# Fitting a Nanobody to a Greasy Helical Face with Charged Edges

A binder for this site had to solve two chemical problems at once. The middle of the site is a nonpolar helical surface, which calls for side chains that can be buried away from water. Around it lie arginines and acidic residues, which call for complementary charge. A side chain suited to one zone can be costly in the other.

The target was nucleoside 2-deoxyribosyltransferase from *Desulfovibrio*, possibly a single domain of it. The binder was a nanobody, which meets its target mainly through three loops, CDR1, CDR2 and CDR3. All structures were modelled, and every verdict on binding came from a predicted score for the interface, not from a measurement.

Target sequence: MKIYIAASYKHLHAVRLFQQSLEGDLPGVEILDWTKLATPPADLTPAQRREWMDTDLSGEVFRFCEEACGRADLVVYFGQSGQDAGVEIGLARAAGVPVLGVLGPLEAPGLMLHGSVSLWVRDILEAWACIATLVCCIWREDPRPDFCASCVGEKICNMAPAAPGLEI

Starting nanobody: QVQLQESGGGLVQPGGSLRLSCTASESILFIVEVGWYRQISGKERELVARIIILGGSTDYSDSVKGRFTITRDNTKNTVYLQMNSLKRGDTAVYYCNAYRPYRKRFEDIWGQGTQVTVSS

Structure prediction before any mutation:
């Protein structure tokens, strides 16, 4: 199962820890990892940062993230994030890739973000639990038909836009 | 390192009720499924009821459908088995099982068991 995390750079440490936890414990998980890619130097002026956006290096980063949103089996949104994460969610939605949204503290998603997320969860632990349940349903050597039919993965893969949040 | 503690077993008359509790030492959100199993003396351990922690979907053996109810309380890291209309054939040691991912494998974690005796 290929997973891409759509999040602003301010969530870098949380994204890295989450990815490490998924890869460490869950069988058959592949992370499409943007956190290993180039970033602009921290001390750039606004003008220099805009210039960096026109480099071949930043273009490679853009193409990786754009492609990852379309070829992932699941995109995970870390809220609250910025405009770029919103674009990534839109790309995933348009490609038919389900989106698992982690609602930020005090985040109030607008209509387009809300409607593009397949399932909202309250925190990173619930997101991890959702992914673990999905992996369990896929990788279970002795599958139980009623268990798999009631799996959270069925809700994610078959949901209409603007689906309600997962109750826990 | 997740540990399960069962409680609520005991002696009850036919037609009576008991509630079993299974408390995890860590958050049950790290657990995919919790199940209650029982072992009748001289027989193999059999499934009674199970619950998917996320979403709360339940499944029951035919022998207990309509009499037993499995529920969860995530804030207490506890899963309950409400046993109503108990029969002599329900006499067994009842075990809690947690099914979770750990180190790229799914593993079963078992409690120590609690005795339920249905007797006049």
């Amino acid at each position: 199962m290929k997973i891409y995390i759509a999040a602003s750079y301010k969530h870098l440490h949380a994204v890295r820890l989450f990815q490490q936890s998924l890869e460490g414990d869950l069988p058959g998980v592949e992370i499409l990892d943007w956190t290993k890619l180039a970033t602009p130097p921290a001390d750039l002026t606004p003008a220099q940062r805009r210039e960096w956006m026109d480099t071949d290096l930043s273009g490679e980063v853009f193409r990786f993230c754009e492609e990852a949103c379309g070829r992932a089996d699941l995109v995970v949104y870390f809220g609250q994030s910025g405009q770029d994460a919103g674009v990534e969610i839109g790309l995933a939605r348009a490609a038919g890739v389900p989106v698992l949204g982690v609602l930020g503290p005090l985040e109030a998603p607008g209509l387009m973000l809300h409607g593009s997320v397949s399932l909202w969860v309250r925190d990173i632990l619930e997101a991890w639990a959702c992914i673990a349940t999905l992996v369990c349903c896929i990788w279970r050597e002795d599958p139980r038909p009623d268990f798999c039919a009631s799996c959270v993965g069925e809700k994610i893969c078959n949901m209409a836009p603007a689906a309600p949040g997962l109750e826990i | 390192q997740v540990q399960l503690q069962e409680s609520g077993g005991g002696l009850v008359q036919p037609g009576g009720s008991l509630r079993l509790s299974c408390t995890a030492s860590e958050s049950i959100l790290f657990i995919v499924e919790v199940g209650w199993y029982r072992q009748i003396s001289g027989k193999e351990r059999e499934l009674v009821a199970r619950i998917i922690i996320l979403g709360g979907s339940t499944d029951y053996s035919d022998s207990v459908k309509g009499r037993f109810t499995i529920t969860r309380d995530n804030t207490k890291n506890t899963v309950y088995l409400q046993m109503n209309s108990l029969k002599r054939g329900d006499t067994a040691v009842y075990y809690c099982n947690a099914y979770r991912p750990y180190r790229k494998r799914f593993e079963d974690i078992w409690g120590q068991g609690t005795q339920v005796t249905v007797s006049s």

Residues were numbered sequentially along each chain, not by an antibody scheme. On the target, Leu125, Trp128, Ala129, Ala132 and Cys136 formed much of the nonpolar surface. Arg140 and Arg144 lay to one side, with Asp25 and Asp146 among the nearby acids. Each mutant was compared with the reference, meaning the best design so far, which at first was the starting nanobody.

## 1. E33D/R50F

Due to E33D/R50F, the interaction was predicted to be undermined, so the reference stayed as it was. In CDR1, the binder's Glu33 had formed salt bridges with the target's Arg140 and Arg144; Asp33 kept only the one with Arg144. In CDR2, the binder's Arg50 had sat close to those like-charged arginines, while Phe50 packed against Arg144 and Pro145. Binder Leu54 also lost its packing on Val152. Asp is shorter than Glu, which may explain the lost salt bridge, but the substitutions were not separated.

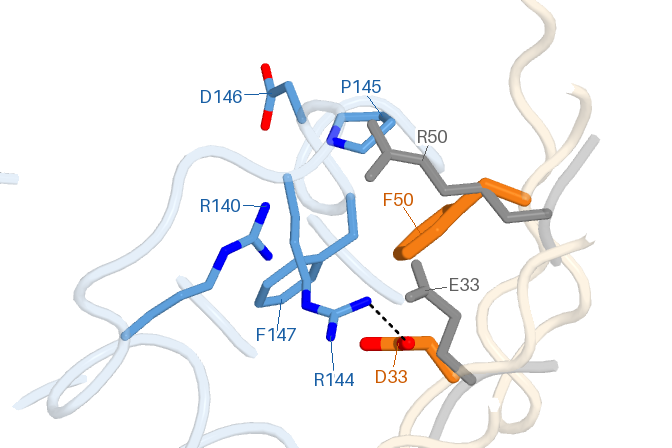
Close-up of E33D and R50F, with the old side chains in gray, the new ones in orange and target residues Arg140, Arg144, Pro145, Asp146 and Phe147 in blue. These views use one predicted model apiece and draw its polar contacts as dashes; the discussion ignores those that don't recur across predictions.

## 2. R103N

Log: mut=R103N vs ref=starting nanobody -> better, as predicted by the model. The mutant became the new reference. Residue 103 lies in CDR3, where its backbone hydrogen-bonded to the target's Asp25 both before and after the substitution. That bond therefore did not depend on the arginine side chain. Neighboring Lys104 gained a backbone-to-backbone hydrogen bond with Gly24, while Leu54 lost contact with Val152. The smaller Asn may have let the loop settle more closely, though the contacts only hint at this.

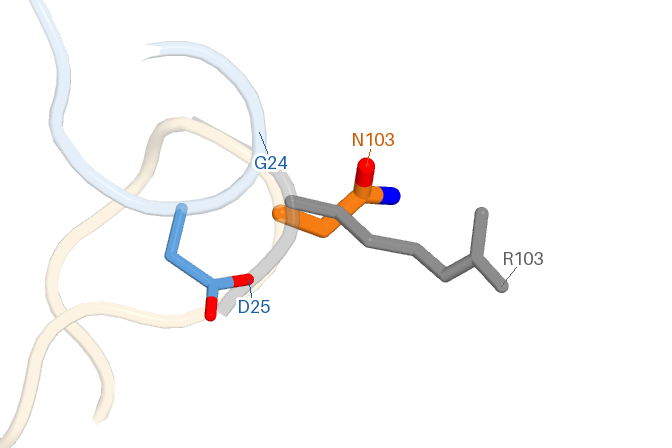
Close-up of R103N with target residues Gly24 and Asp25.

## 3. D59P/K104L

The outcome of D59P/K104L was a large predicted destabilization of the complex with the target, and the substitutions were dropped. Asp59, in CDR2, had made no steady contact in the reference. Lys104, in CDR3, had joined its backbone to those of the target's Gly24 and Asp25. In the mutant, neither Pro59 nor Leu104 could be placed reliably by the model. Losing the backbone pairing at position 104 probably contributed, but the share owed to each substitution remained unknown.

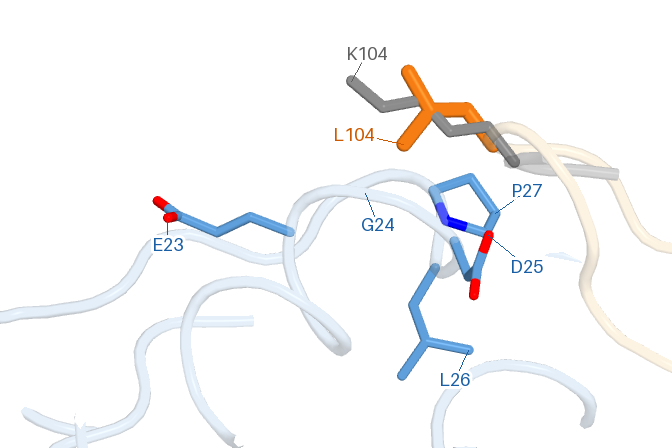
Close-up of K104L with target residues Glu23, Gly24, Asp25, Leu26 and Pro27.

## 4. L29G/G55E

The effect of L29G/G55E on binding was predicted to be detrimental, and the reference was retained. In CDR1, the binder's Leu29 had packed against the target's Ile168, whereas Gly29 made no steady contact. In CDR2, Gly55 had shared a backbone-to-backbone hydrogen bond with Glu167; Glu55 packed against Val152 instead. The whole pose shifted. Phe30 moved from Leu125 toward Ala129 and Ala132, and Val32 lost Ala132 and Thr133. Glycine has no side chain to bury, a likely part of the loss, although the two substitutions acted together.

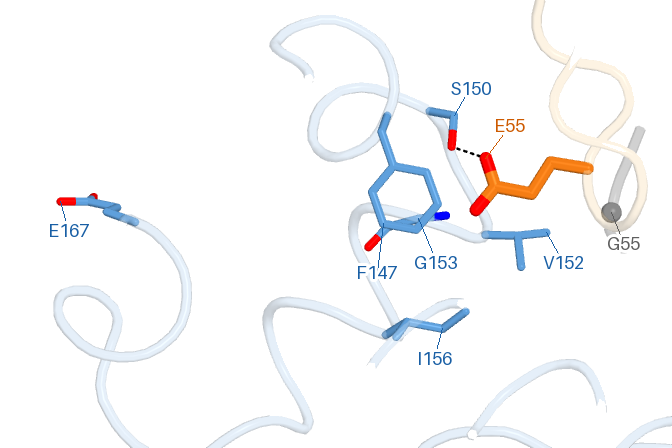
Close-up of G55E with target residues Phe147, Ser150, Val152, Gly153, Ile156 and Glu167.

## 5. I52L/S57T

For the I52L/S57T variant, predicted affinity for the target stayed about level with the reference, which was kept. Both positions are in CDR2. Ile52 had packed against the target's Phe147; Leu52 held that contact and added Thr133 and Arg144. Ser57 had made no steady contact, while Thr57 packed against Asp146. The added contacts brought no predicted gain. Leucine and isoleucine are similar in size and both nonpolar, which may be why the exchange at position 52 was tolerated.

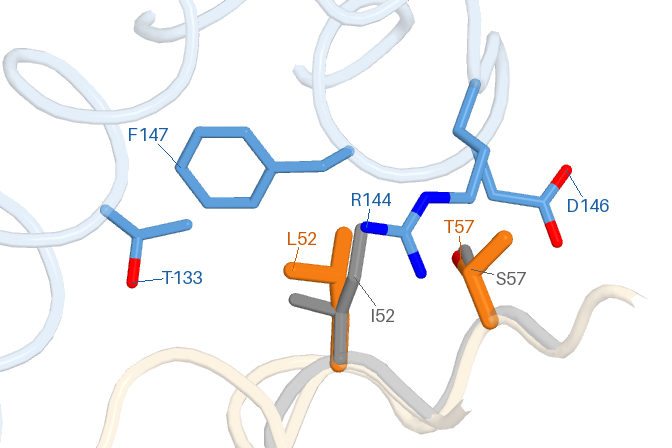
Close-up of I52L and S57T, with the old binder laid onto the new pose and target residues Thr133, Arg144, Asp146 and Phe147.

## 6. I53E

Change: I53E. Predicted effect on the binder's hold on the target: much looser. The reference was unchanged. Ile53, in CDR2, had only grazed the target's Glu167, and Glu53 found no steady partner. The disturbance reached CDR1, where Val32 lost its packing on Ala132 and Thr133. A plausible reason is charge: the substitution placed a new acid near the target's own Glu167. A residue with little direct contact could still matter greatly to the prediction.

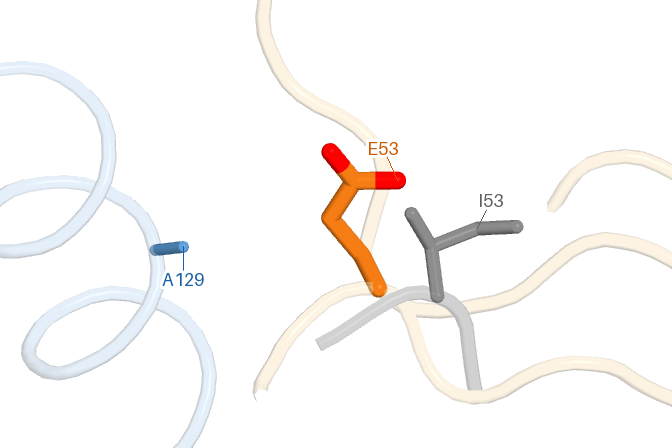
Close-up of I53E with target residue Ala129.

## 7. F106M

Due to F106M, the interaction was predicted to be undermined, and the mutant was set aside. Phe106, in CDR3, had packed against the target's Pro27, Val135 and Cys136. Met106 kept Pro27 and Cys136 but lost Val135. Elsewhere, Leu54 regained contact with Val152, which did not rescue the prediction. Methionine is nonpolar but has no aromatic ring, so the loss may reflect a preference for a ring at this position.

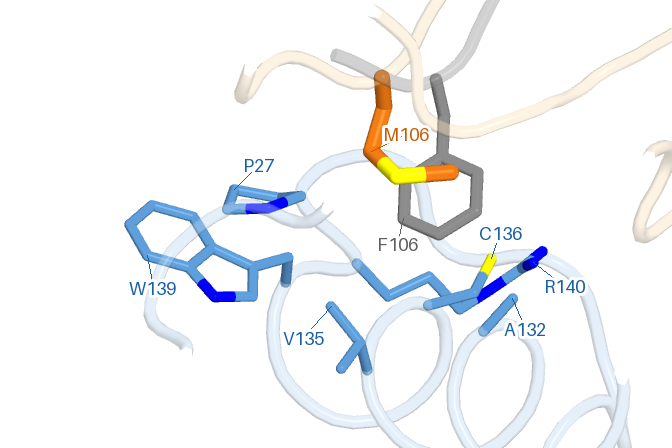
Close-up of F106M with target residues Pro27, Ala132, Val135, Cys136, Trp139 and Arg140.

## 8. L54V/Y102R

Log: mut=L54V/Y102R vs ref=R103N design -> better, again as a prediction. Both substitutions were carried forward. In CDR2, Leu54 had packed against the target's Ala129, Cys130, Leu166 and Ile168; Val54 kept all of these except Ile168. In CDR3, residue 102 only skimmed Asp25, whether it was Tyr or Arg. Leu29 gained packing on Ala129, and Lys104 gained packing on Pro27. The smaller, still nonpolar valine may have suited the crowded surface better, but this mutant could not show which substitution helped.

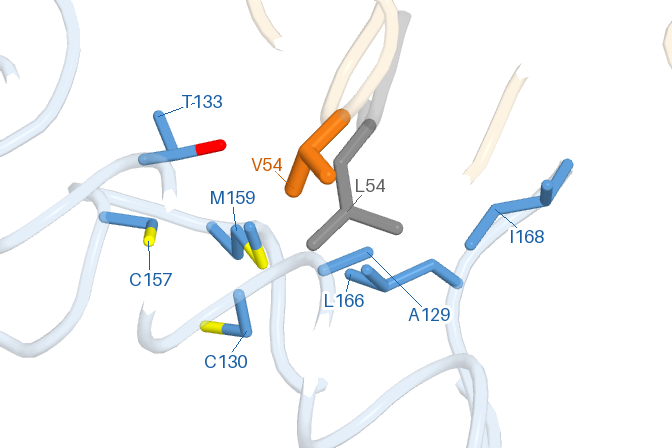
Close-up of L54V with target residues Ala129, Cys130, Thr133, Cys157, Met159, Leu166 and Ile168.

## 9. V32Q

The outcome of V32Q was a large predicted destabilization of the complex with the target, so Val32 was restored. This CDR1 residue had packed against the target's Ala132, Thr133 and Cys136. Gln32 still packed against Ala132 and Thr133, and its side chain hydrogen-bonded to Thr133, including its backbone. It lost Cys136, however, while Leu29 lost Ala129 and Val54 lost Cys130. The likely problem was placing a polar amide in a mostly nonpolar setting, a cost the new hydrogen bonds did not appear to repay.

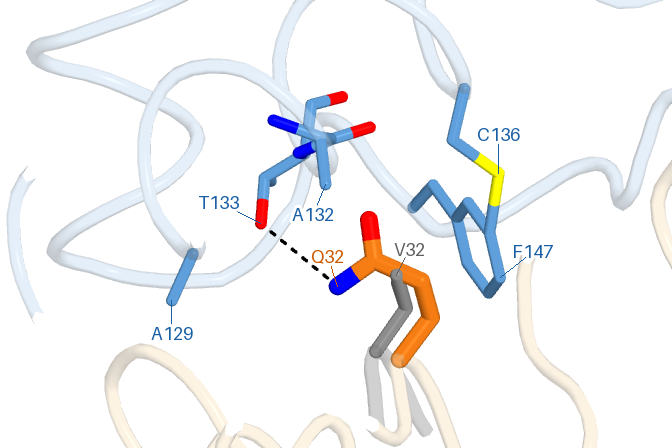
Close-up of V32Q with target residues Ala129, Ala132, Thr133, Cys136 and Phe147.

## 10. S57A

The effect of S57A on binding was predicted to be about neutral, and the reference did not change. Ser57, in CDR2, had touched the target's Ser150 only lightly, and Ala57 made a similarly light contact with Asp146. Farther away, the binder's Leu29 and Asn74 both lost packing on Ile168. With so little contact at position 57, removing a small hydroxyl probably had little to disturb.

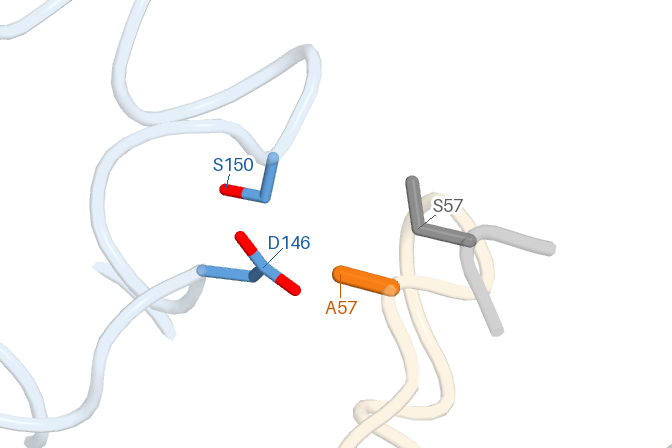
Close-up of S57A with target residues Asp146 and Ser150.

## 11. F30L/S57A

For the F30L/S57A variant, predicted affinity for the target rose relative to the reference, and both substitutions were carried forward. In CDR1, Phe30 had packed against the target's Leu125 and Trp128; Leu30 kept only Trp128. In CDR2, Ala57 lay lightly against Phe147 and Ala149. Because S57A alone had been about neutral on this same reference, the gain pointed to F30L or to the pairing. The contacts do not explain it, since packing was lost, though the smaller leucine may simply have fitted better.

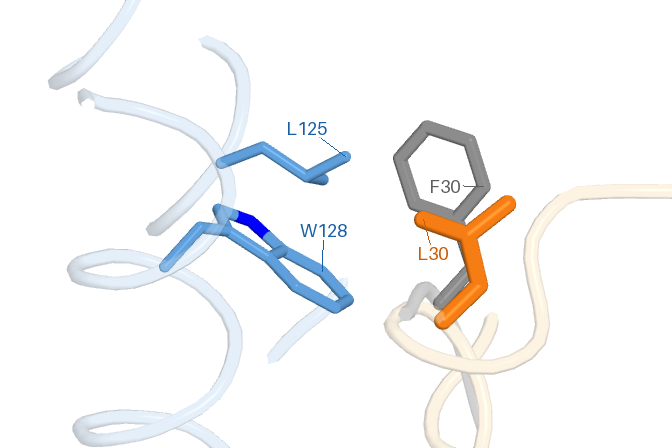
Close-up of F30L with target residues Leu125 and Trp128.

## 12. R102K/N103G

Change: R102K/N103G. Predicted effect on the binder's hold on the target: looser. The reference was kept. Both residues are in CDR3. Lys102 skimmed the target's Asp25 much as Arg102 had, and the backbone of Gly103 preserved the hydrogen bond that Asn103 had made to Asp25. Elsewhere, the binder's Arg50 lost its salt bridge with Asp146. Glycine makes a loop more flexible, which may have weakened the arrangement, but the substitutions were not tested apart.

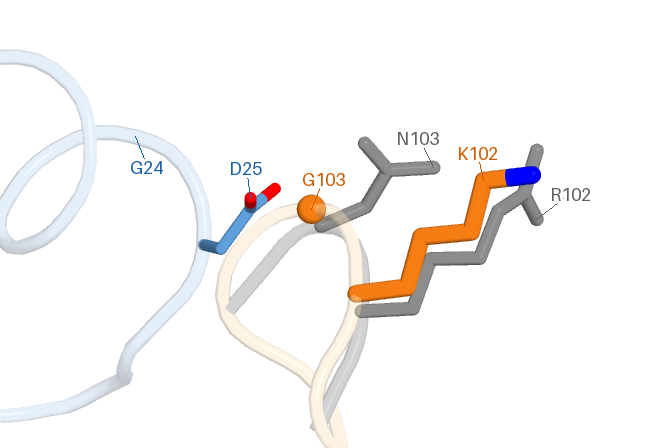
Close-up of R102K and N103G with target residues Gly24 and Asp25.

## 13. L29D/L30Y

Due to L29D/L30Y, the interaction was predicted to be badly undermined, and neither substitution was kept. Both lie in CDR1. Leu29 had packed against the target's Leu125 and Ala129, while Asp29 only brushed Ala129. Tyr30 covered Leu125 as well as Trp128, more than Leu30 had. Ala57 gained Ser150, but Arg50 lost its salt bridge with Asp146. A charged Asp is poorly suited to a nonpolar patch, which probably contributed; the effect of Tyr30 could not be isolated.

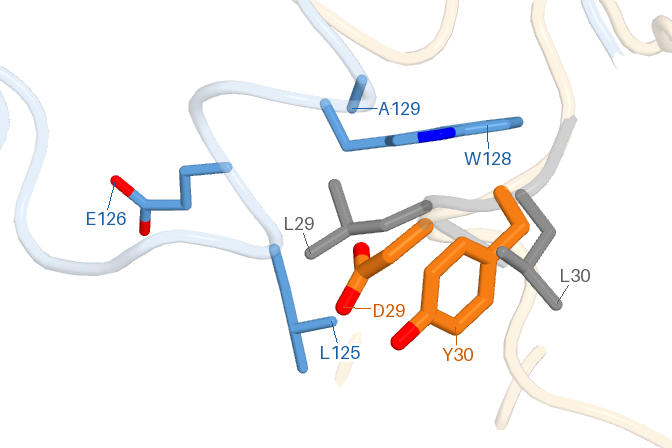
Close-up of L29D and L30Y with target residues Leu125, Glu126, Trp128 and Ala129.

## 14. V32I/V54G

Log: mut=V32I/V54G vs ref=F30L/S57A design -> far worse, by prediction. The reference stood. In CDR1, Ile32 kept the packing on the target's Ala132 and Cys136 but lost Thr133. In CDR2, Val54 had packed against Ala129 and Val152, whereas Gly54 made only faint contacts there and with Cys130 and Thr133. Leu29 lost Ala129, and Glu33 lost its packing on Arg144. Removing the nonpolar side chain at position 54 probably hurt, but Ile32 may also have played a part.

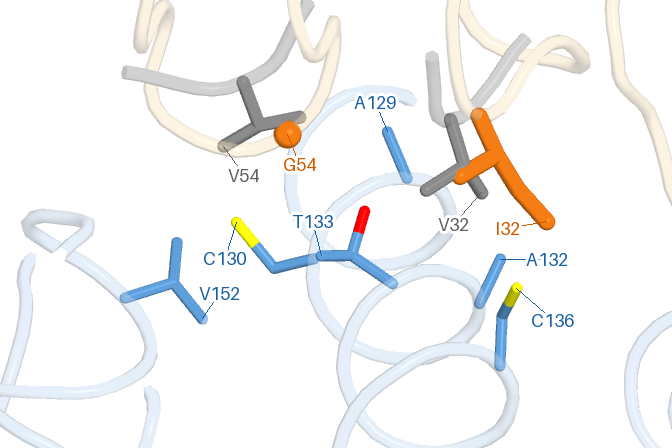
Close-up of V32I and V54G with target residues Ala129, Cys130, Ala132, Thr133, Cys136 and Val152.

## 15. E33Y/A57L

The outcome of E33Y/A57L was a predicted destabilization of the complex with the target, so the reference was retained. Glu33, in CDR1, had both packed against the target's Arg144 and formed a salt bridge with it. Tyr33 packed against Arg144 and Phe147, but the salt bridge was gone. In CDR2, Ala57 had rested lightly on Phe147 and Ala149, while Leu57 made no steady contact. A neutral Tyr cannot replace the negative charge facing an arginine, a likely contributor to this joint result.

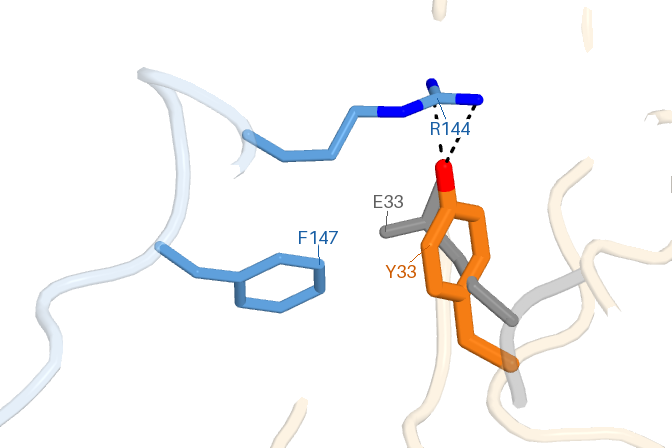
Close-up of E33Y with target residues Arg144 and Phe147.

## 16. R102S/F106Y

The effect of R102S/F106Y on binding was predicted to be about neutral, and the reference was not replaced. Both residues are in CDR3. Ser102, like Arg102, only grazed the target's Asp25. Tyr106 kept Pro27, Val135 and Cys136, lost Arg140, and used its side chain to hydrogen-bond to the backbones of Ala132 and Cys136. Glu33 gained Phe147 and Lys104 gained Gly24, but Arg50 lost its salt bridge with Asp146 and Asn103 its backbone bond to Asp25. These gains and losses may have offset one another.

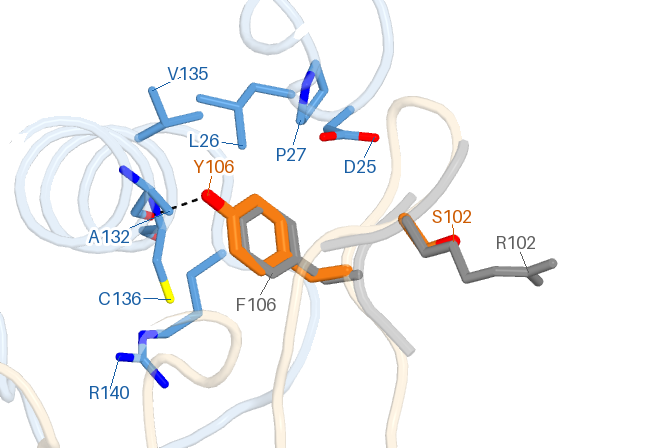
Close-up of R102S and F106Y with target residues Asp25, Leu26, Pro27, Ala132, Val135, Cys136 and Arg140.

## The resulting design

The overall best was the F30L/S57A mutant from the eleventh trial, which also carried R103N, L54V and Y102R. It was predicted to bind far better than the starting nanobody, and its interface was modelled with confidence.

Final nanobody: QVQLQESGGGLVQPGGSLRLSCTASESILLIVEVGWYRQISGKERELVARIIIVGGATDYSDSVKGRFTITRDNTKNTVYLQMNSLKRGDTAVYYCNAYRPRNKRFEDIWGQGTQVTVSS

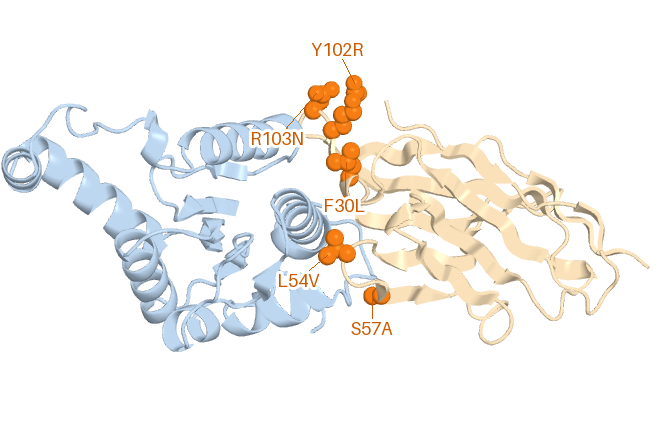
The whole final complex, with the target in pale blue, the binder in pale orange and the side chains that differ from the start as orange spheres.

## What this target wants from a binder

The predictions favored a nonpolar core. At binder position 32, valine was preferred: glutamine was strongly unfavorable, and isoleucine fared badly alongside V54G. Position 54 appeared to want a modest nonpolar side chain such as valine, with glycine a poor prospect. Leucine suited position 29, where glycine and aspartate both appeared in losing pairs. Leucine also looked favorable at position 30, against Trp128. Position 52 tolerated leucine or isoleucine.

At position 106, the predictions favored an aromatic ring. Phenylalanine outperformed methionine, and tyrosine was tolerated when paired with R102S.

At the charged edge, glutamate at position 33 appeared to suit Arg144; its shorter and neutral replacements both lost, though always with a partner substitution. A new acid at position 53, near the target's Glu167, is best avoided.

Along Asp25 and Gly24, the CDR3 backbone mattered as well as the side chains. Asparagine was favored over arginine at position 103, while glycine there and leucine at position 104 remained doubtful because each was tested in a pair. Positions 57 and 102 made only light contact and seemed more forgiving, so they are less promising places to seek large predicted gains.